# Substitutions in an antibody Fv against a DUF2789 protein

A phenylalanine, set between a proline and a tryptophan in a loop, was the landmark of this site on a DUF2789 domain-containing protein from Pseudomonadaceae. Both chains of the starting Fv reached it.

Target: MEMPIHKLSTLFDQLGLKSDPASIDAFIGSHMLPDGIKVSEAPFWSPSQAALLKEELLDDADWAPIVDELNERLHPRH

Starting Fv: VH: EVQLQQSGPELVRPGASMKISCKASGYTFTDYLMNWVKQSHGKNLEWIGLINPSNGLTSYNQKFKGKATLTVDKSSSTAYMELLSLTSEDSAVYYCARVDNRLPQEMRIDYWGQGTTLTVSS VL: QAVVTQESALTTSPGETVTLTCRSSTGAITAANVVNWVQEKPDHLFTGLIGGTSDRLPGVPARFSGSLIGDKAALTITGAQTEDEAIYFCALLINIQWVFGGGTKLTVL

In silico complex, binder last:
């Protein structure tokens, strides 16, 4: 029996996005967010994607860490 | 048919503010983003910012923070841009332009308003 | 500060194939970039032509095609027509900011 997998690629699948590693890296490189804008509050989501992030995934203990990972990757580091 | 109808040309004095409207029709207003673009000298395009009408979230070009404010009225399917503290440098043609963001990885600027000419006279 | 560079002007003739290019100061433009092409005809008539690097938008004639050539995005007009005389802008999405190129004025003689 296989357990559900919660990771960045499966988060992209949930959002209806291309989820191969190269596409994920490309999305992150083009969609870096300014400090103070959380990924769930980014302006580029469709209404259904924004609702999924805010109302479903962030309230889910298994998905919230993955959304937080995407948020961390979308912000400048170093 | 998708149409973006902007408010008409404006002649304003330095120091004034003004608001440009962009009325959308032919599609579901809240399903698409709206860009605002400045065209100076009849050629150069500068992106001012965008707004997501579904939730009012915005992103601005840093150059235009404090100059431009983007809002929407969902009930009238109208986007607005207010320009503050006008100077002659703000004289330009301003456009709204729809962005198809259903796939953020493949965002598309598809339909444009007819433009609003702003002249700031001294 | 990202700068997007295009040829300032190109001249072609009816029936000829012409290619306009778009380069980014941030590095090579690849399939991972969000690239758009927009046409401006006289009297401020703007029309989206290409999105997603190569996807023609609805109603855009088949003679317009988008591609990547080397480190650049390219717009090719195969069999240029006199009505294609216009200014062509590329636009890139960089850090959720749209950056427009300076525009290429295409003359069709």
């Amino acid at each position: 029996m296989e357990m559900p997998i919660h990771k960045l690629s499966t988060l992209f699948d949930q959002l209806g996005l291309k989820s191969d590693p190269a596409s994920i890296d490309a999305f992150i490189g083009s969609h870096m967010l300014p400090d103070g804008i959380k990924v769930s509050e980014a302006p580029f989501w469709s209404p259904s994607q924004a609702a999924l992030l805010k109302e479903e995934l962030l309230d889910d203990a298994d998905w919230a860490p993955i959304v937080d990972e995407l948020n961390e990757r979308l912000h400048p580091r170093h | 048919e998708v149409q973006l109808q902007q408010s008409g040309p404006e002649l304003v004095r330095p120091g004034a503010s003004m608001k440009i409207s962009c009325k959308a029709s032919g599609y579901t207003f809240t399903d698409y983003l709206m860009n605002w673009v400045k065209q100076s000298h009849g050629k150069n395009l500068e992106w001012i910012g965008l707004i997501n009408p579904s939730n009012g979230l915005t992103s601005y070009n840093q150059k235009f923070k404090g100059k431009a404010t983007l809002t929407v009225d969902k009930s009238s399917s109208t986007a607005y841009m207010e320009l503050l503290s006008l100077t002659s440098e703000d004289s330009a043609v301003y456009y709204c332009a729809r962005v198809d963001n259903r796939l953020p990885q493949e965002m598309r600027i598809d339909y444009w308003g007819q433009g609003t000419t702003l002249t700031v006279s001294s | 500060q990202a700068v997007v560079t295009q040829e300032s002007a190109l001249t072609t003739s009816p029936g000829e194939t012409v290619t306009l290019t778009c380069r980014s100061s941030t590095g090579a433009i690849t399939a991972a970039n969000v690239v758009n092409w927009v046409q401006e005809k006289p009297d401020h008539l703007f029309t989206g032509l290409i999105g997603g690097t190569s996807d023609r938008l609805p109603g855009v004639p088949a003679r317009f095609s988008g591609s990547l050539i080397g480190d650049k995005a390219a717009l090719t007009i195969t069999g240029a027509q006199t009505e294609d005389e216009a200014i062509y802008f590329c636009a890139l999405l960089i850090n959720i900011q749209w950056v427009f190129g300076g525009g290429t004025k295409l003359t069709v003689l």

All structures and binding effects here were model predictions, and experiments might show something different. Heavy- and light-chain residues carry H: and L:, numbered sequentially along each chain, and unprefixed residues belong to the target. Each round was built on the running best and compared with it.

## Round 1: H:N101S+H:P104E

In CDR-H3, H:N101 hydrogen-bonded to the backbone of F44 and W45. H:P104 nestled against L17, F44, W45 and Q49, its backbone bonding to H31. Predicted affinity was far lower with the pair, and the Fv could not be placed reliably. A shortened hydrogen-bonding side chain or a charge among hydrophobic residues could explain it.

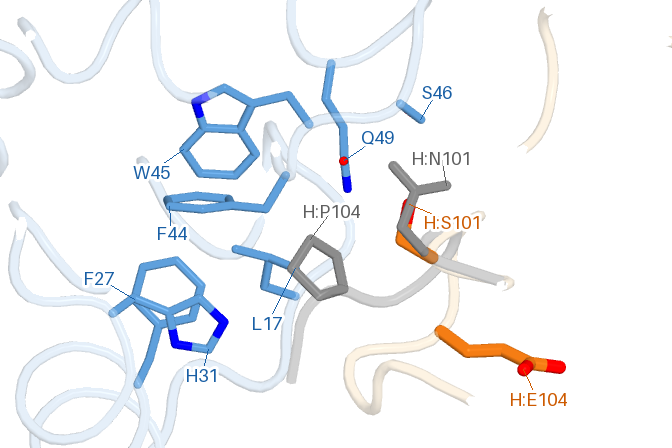
H:N101S+H:P104E overlaid on the earlier pose near L17, F44 and W45, with old side chains gray, new ones orange and target residues blue. Dashes in these pictures mark polar contacts in a single prediction; the description keeps to bonds found in a majority of the models.

## Round 2: H:N101K+L:I96E

The same asparagine changed alongside L:I96 of CDR-L3, which touched H31, L33 and F44 and shared a backbone hydrogen bond with S30. This variant was far inferior by the score, its pose uncertain. Lysine may have been too long for asparagine's bonds, and glutamate too polar for isoleucine's niche.

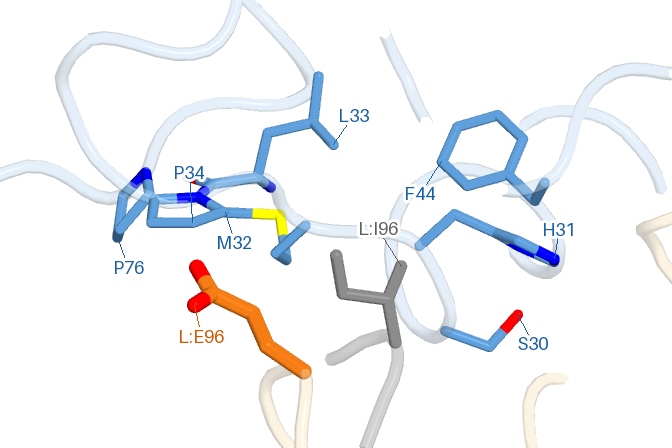
L:I96E beside S30, H31, L33 and F44.

## Round 3: H:P104Q

Only the proline facing L17, F44 and W45 changed. Predicted affinity was lower, and no dependable pose emerged. Proline's compact ring probably both fitted this hydrophobic patch and held the loop in shape.

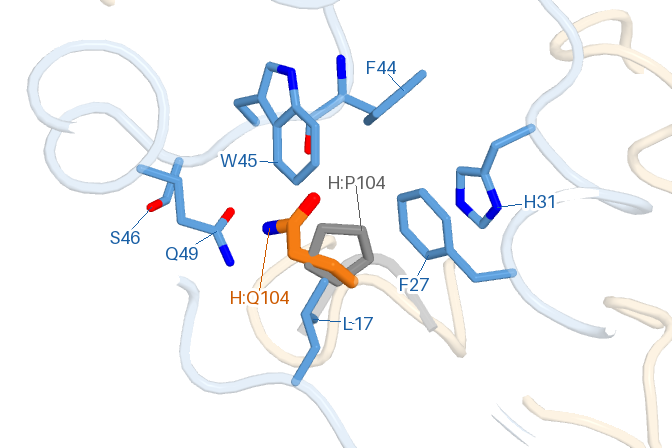
H:P104Q among L17, F44, W45 and Q49.

## Round 4: H:L33I

H:L33 in CDR-H1 only grazed P43 and F44. The score was essentially unchanged, so leucine stayed. Isoleucine did rest against F44, but that contact apparently added little.

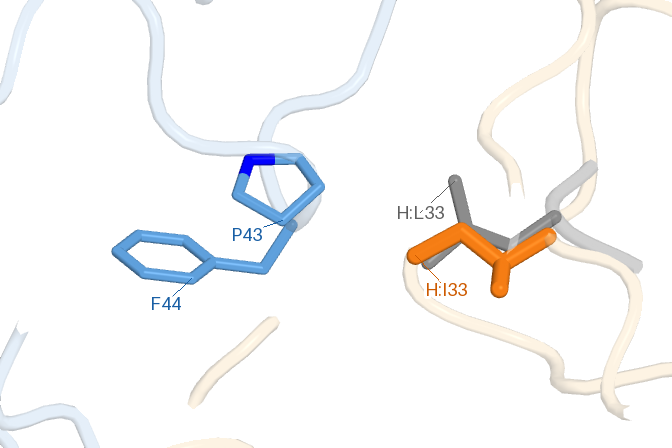
H:L33I next to P43 and F44.

## Round 5: H:N52R

From CDR-H2, H:N52 hydrogen-bonded to the backbone of P43 and W45. Arginine proved inferior by the score and left the binding mode unclear. Backbone partners demand close geometric matching, which the short amide likely provided better.

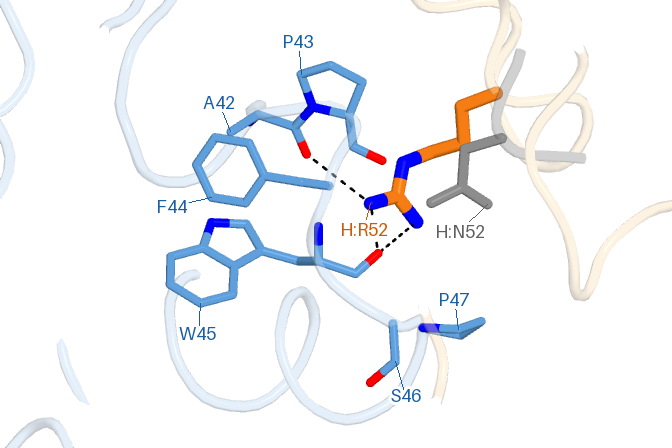
H:N52R by P43, F44 and W45.

## Round 6: H:L57F+H:P104K+L:N95S

H:L57 in CDR-H2 lay against E41 and P43, H:P104 occupied its hydrophobic patch, and L:N95 in CDR-L3 touched M32. The combination had lower predicted affinity and no trustworthy pose. Given round 3, losing the proline may have been enough.

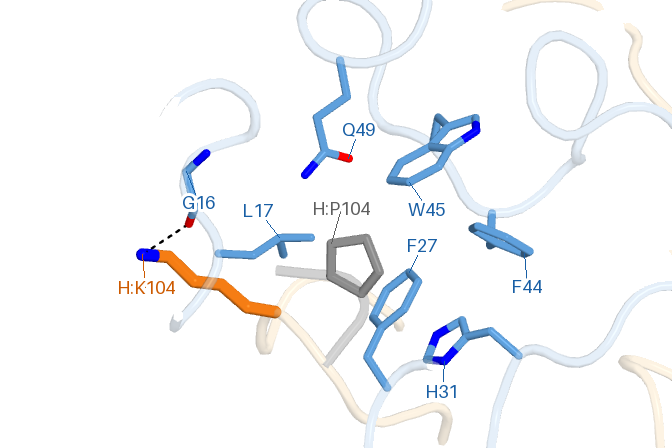
H:P104K near L17, F27, F44 and W45.

## Round 7: H:T30M+H:D31W+H:E106Q

H:T30 and H:D31 of CDR-H1 brushed P47, while H:E106 of CDR-H3 formed a salt bridge with K18. By the score, the result was far inferior. Its placement was uncertain, so crowding near P47 and loss of the charge pair remained guesses.

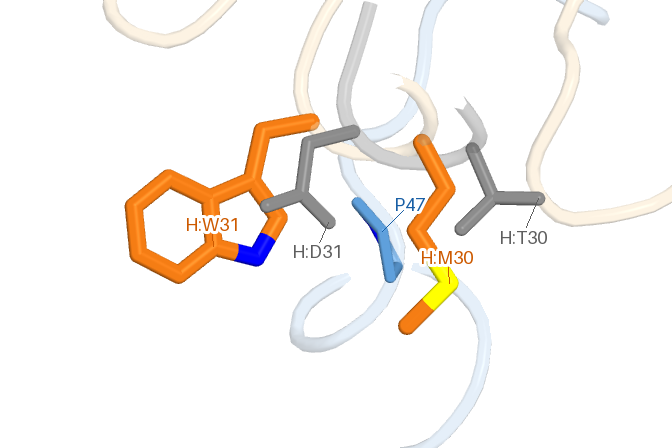
H:T30M+H:D31W beside P47.

## Round 8: H:M107E+L:A32Y

H:M107 in CDR-H3 leaned on F44, and L:A32 in CDR-L1 touched A26. Predicted affinity was far higher, and this variant replaced the starting Fv as the running best.

H:E107 hydrogen-bonded to H31, and L:Y32 spread across the helical residues A22, S23 and A26. Packing of H:S54 against P47 and H:P104 against F44 was lost. Small helix side chains can leave a flat surface for an aromatic ring, and histidine pairs well with a carboxylate, so either substitution or both could have helped.

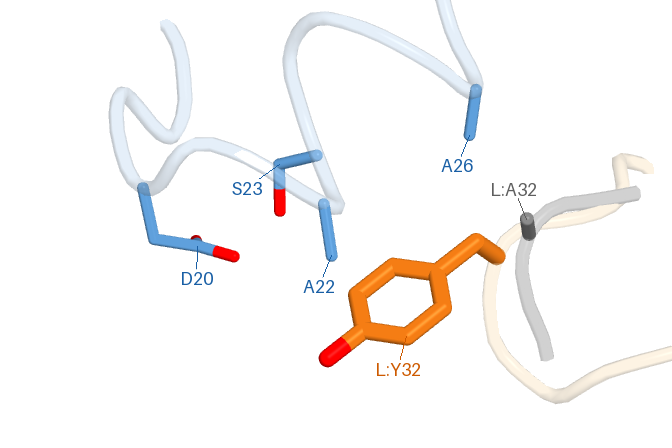
L:A32Y alongside A22, S23 and A26.

## Round 9: H:T58A+H:R102K+L:Y32E

H:T58 skimmed P43, H:R102 skimmed Q49, and L:Y32 covered the helix. The trio was far inferior by the score. H:A58 made no lasting contact, H:K102 stayed marginal, and L:E32 kept only A26, although L:I96 picked up P34. Reduced helix coverage seemed the likeliest cause, but it was not isolated.

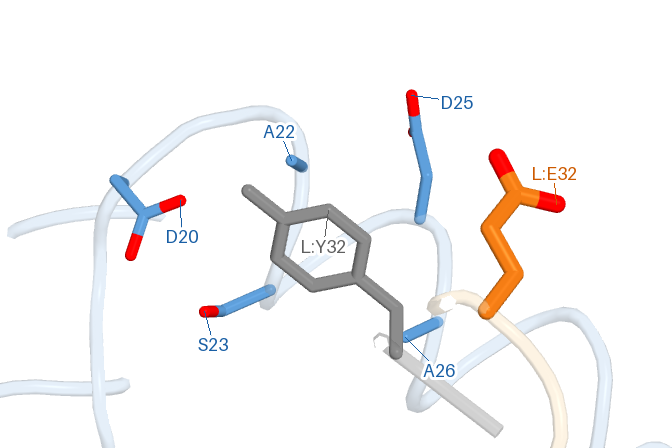
L:Y32E near D20, A22, S23 and A26.

## Round 10: L:I96L

L:I96 sat against H31, L33 and F44, bonded backbone to backbone with S30. Leucine gave higher predicted affinity and was carried forward. It kept those contacts except L33, which it traded for P43. The backbone of L:L93 gained a hydrogen bond to S30 as L:N95 lost its own. Moving the side-chain branch outward may have let CDR-L3 settle more snugly.

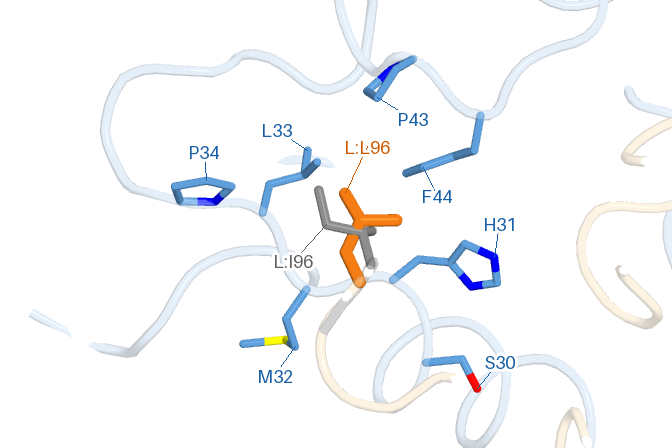
L:I96L among H31, L33, P43 and F44.

## Round 11: H:L50N+H:S54Y+H:E107W

In CDR-H2, H:L50 pressed on P43 and H:S54 hardly reached P47, while H:E107 in CDR-H3 bonded to H31. Predicted affinity came out far lower, without a reliable pose. Plausible costs included polarity beside P43, added bulk and the missing carboxylate.

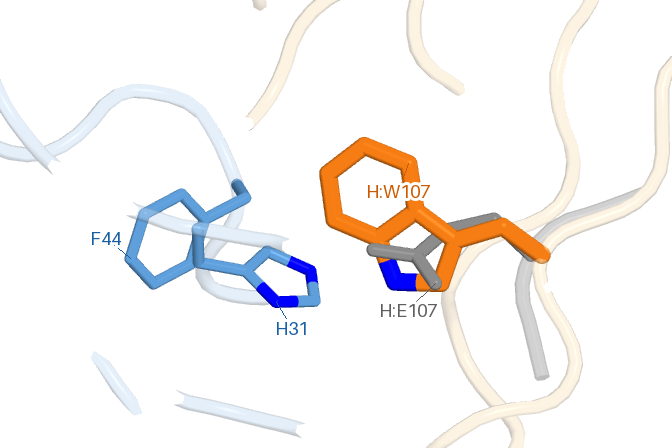
H:E107W overlaid on the earlier pose by H31 and F44.

## Round 12: H:L103F+H:E106D+L:N95G

H:L103 of CDR-H3 grazed G16, H:E106 paired with K18, and L:N95 touched M32 while sharing a backbone hydrogen bond with G29. Superior by the score, this set became the running best.

Neither H:F103 nor H:D106 held a persistent contact, and L:G95 retained only the G29 bond. The contacts did not explain the gain, though the K18 salt bridge was evidently dispensable here.

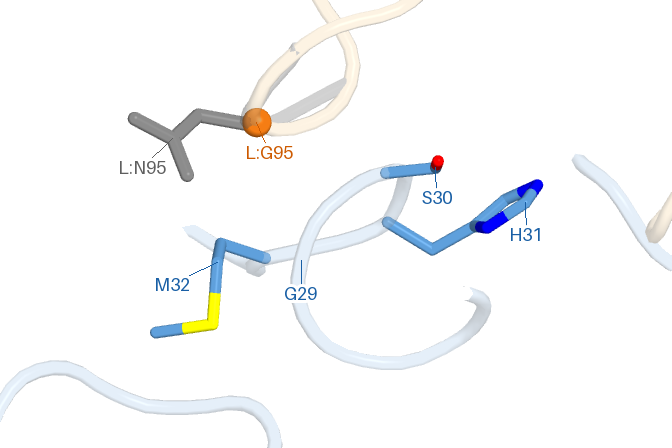
L:N95G beside G29, S30 and M32.

## Round 13: H:S59R

H:S59 in CDR-H2 made only glancing contact with P43. With arginine, predicted affinity was far lower and the complex poorly defined. There may have been no room for a long, charged side chain.

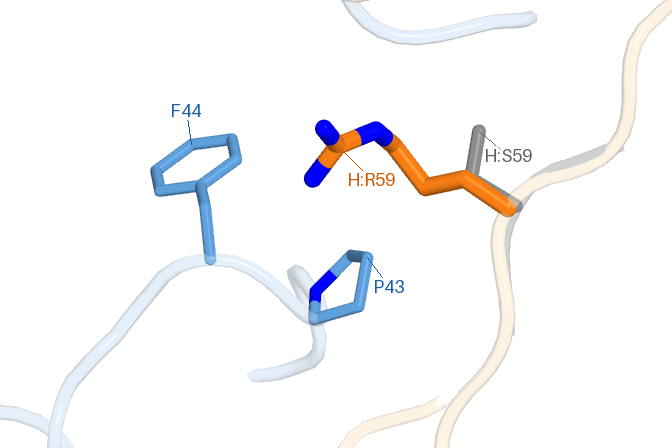
H:S59R overlaid on the earlier pose near P43 and F44.

## Round 14: H:P104V+H:Q105G

H:P104 now contacted L17, F27, W45 and Q49 and still bonded to H31. H:Q105 lay along L17, K18 and F27, hydrogen-bonding to the K18 backbone. The pair was far inferior by the score.

Valine touched L17, F27, H31 and F44, while glycine only brushed F27 and H31. Both positions lost their hydrogen bonds, as did L:L93, though H:E107 gained packing against H31. Hydrophobic contact alone apparently could not replace the original fit.

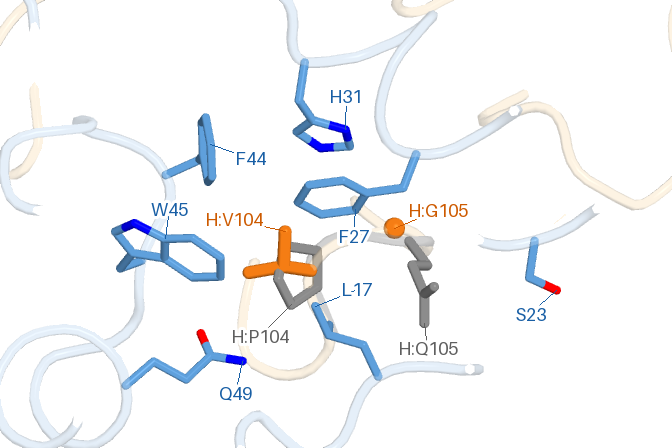
H:P104V+H:Q105G among L17, F27, H31 and W45.

## Round 15: H:L33F

H:L33 still sat at the fringe of P43 and F44. Phenylalanine left predicted affinity far lower. The ring packed against both residues, but L:Y32 lost A26, suggesting that extra bulk here shifted the Fv at the expense of contact elsewhere.

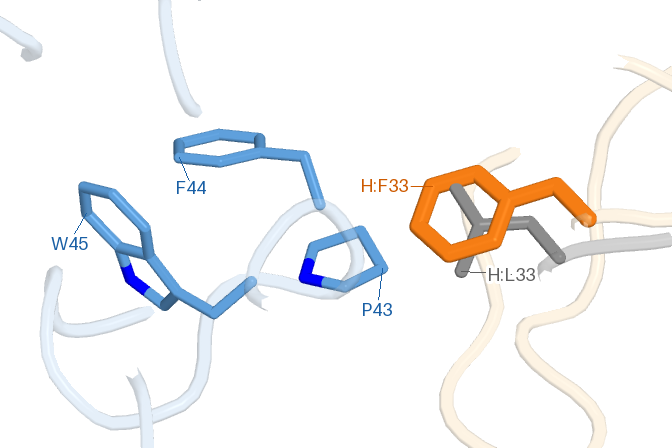
H:L33F next to P43, F44 and W45.

## Round 16: H:L33F+H:N52M+L:L93F

Besides the marginal H:L33, this round changed H:N52, bonded to the P43 and W45 backbone, and L:L93, which touched S30 and H31. It was far inferior by the score and yielded no credible pose. H:L33F had been costly alone, and methionine's inability to reproduce the amide's bonds may have added to that.

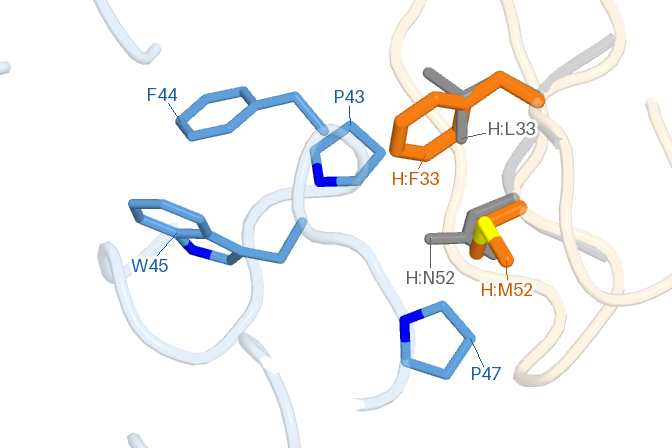
H:L33F+H:N52M overlaid on the earlier pose by P43, F44 and W45.

## Round 17: H:T58D+H:S59T+L:L96E

H:T58 and H:S59 lightly touched P43, whereas L:L96 was tucked against H31, P43 and F44. Far lower predicted affinity followed, with the orientation unresolved. As in round 2, glutamate in this largely nonpolar niche was a suspect, though never tested alone.

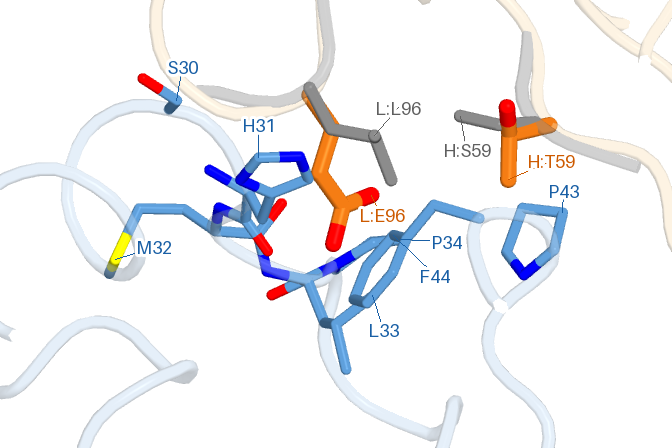
H:S59T+L:L96E overlaid on the earlier pose near H31, P43 and F44.

## Round 18: H:L57F+H:N101L+L:G95D

H:L57 rested on E41 and P43, H:N101 bonded to the F44 backbone, and L:G95 to that of G29. The variant was far inferior by the score and could not be positioned with confidence. Leucine's lack of a hydrogen-bonding side chain offered one explanation, but the larger ring or new charge may also have mattered.

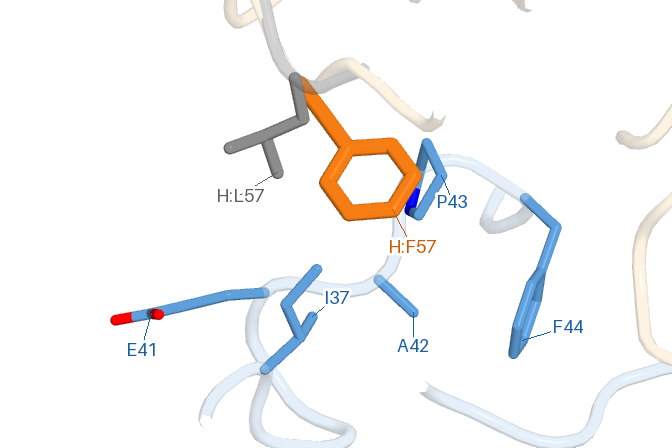
H:L57F overlaid on the earlier pose beside E41 and P43.

## The final design: H:L103F+H:E106D+H:M107E+L:A32Y+L:N95G+L:I96L

The overall best was the round 12 design, which included the substitutions of rounds 8 and 10. Its predicted affinity was far higher than the starting Fv's, and its interface was modelled with confidence.

Final Fv: VH: EVQLQQSGPELVRPGASMKISCKASGYTFTDYLMNWVKQSHGKNLEWIGLINPSNGLTSYNQKFKGKATLTVDKSSSTAYMELLSLTSEDSAVYYCARVDNRFPQDERIDYWGQGTTLTVSS VL: QAVVTQESALTTSPGETVTLTCRSSTGAITAYNVVNWVQEKPDHLFTGLIGGTSDRLPGVPARFSGSLIGDKAALTITGAQTEDEAIYFCALLIGLQWVFGGGTKLTVL

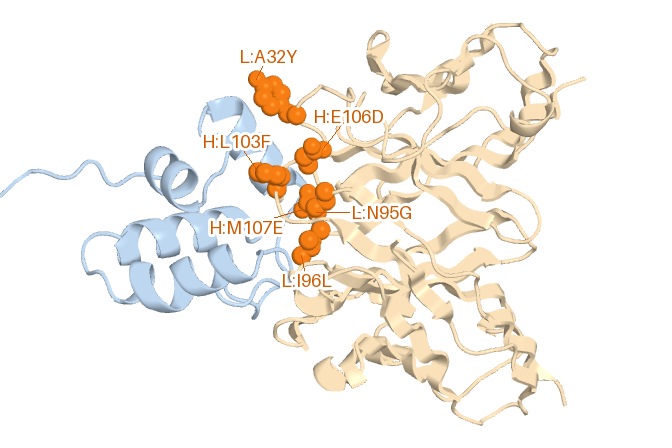
The whole final complex, with the target pale blue, the binder pale orange and side chains that differ from the start as orange spheres.

## What the predictions favored

Along the target loop from E41 to W45, the predictions favored short amides at H:52 and H:101 for backbone hydrogen bonds, and leucines at H:50, H:57 and L:96 around P43. The patch around L17 and F27 was best served by proline at H:104 and glutamine at H:105.

Tyrosine at L:32 over the helix and glutamate at H:107 facing H31 were favored as a pair. CDR-L3 held G29 and S30 through the backbones of L:L93, L:G95 and L:L96.

The clearest things to avoid were replacing H:P104, arginine at H:52 or H:59, and phenylalanine at H:33. Replacing H:N101 or putting glutamate at L:96 also looked unfavorable, though only in combinations. Light contact did not imply spare room, and the predictions could do without the K18 salt bridge.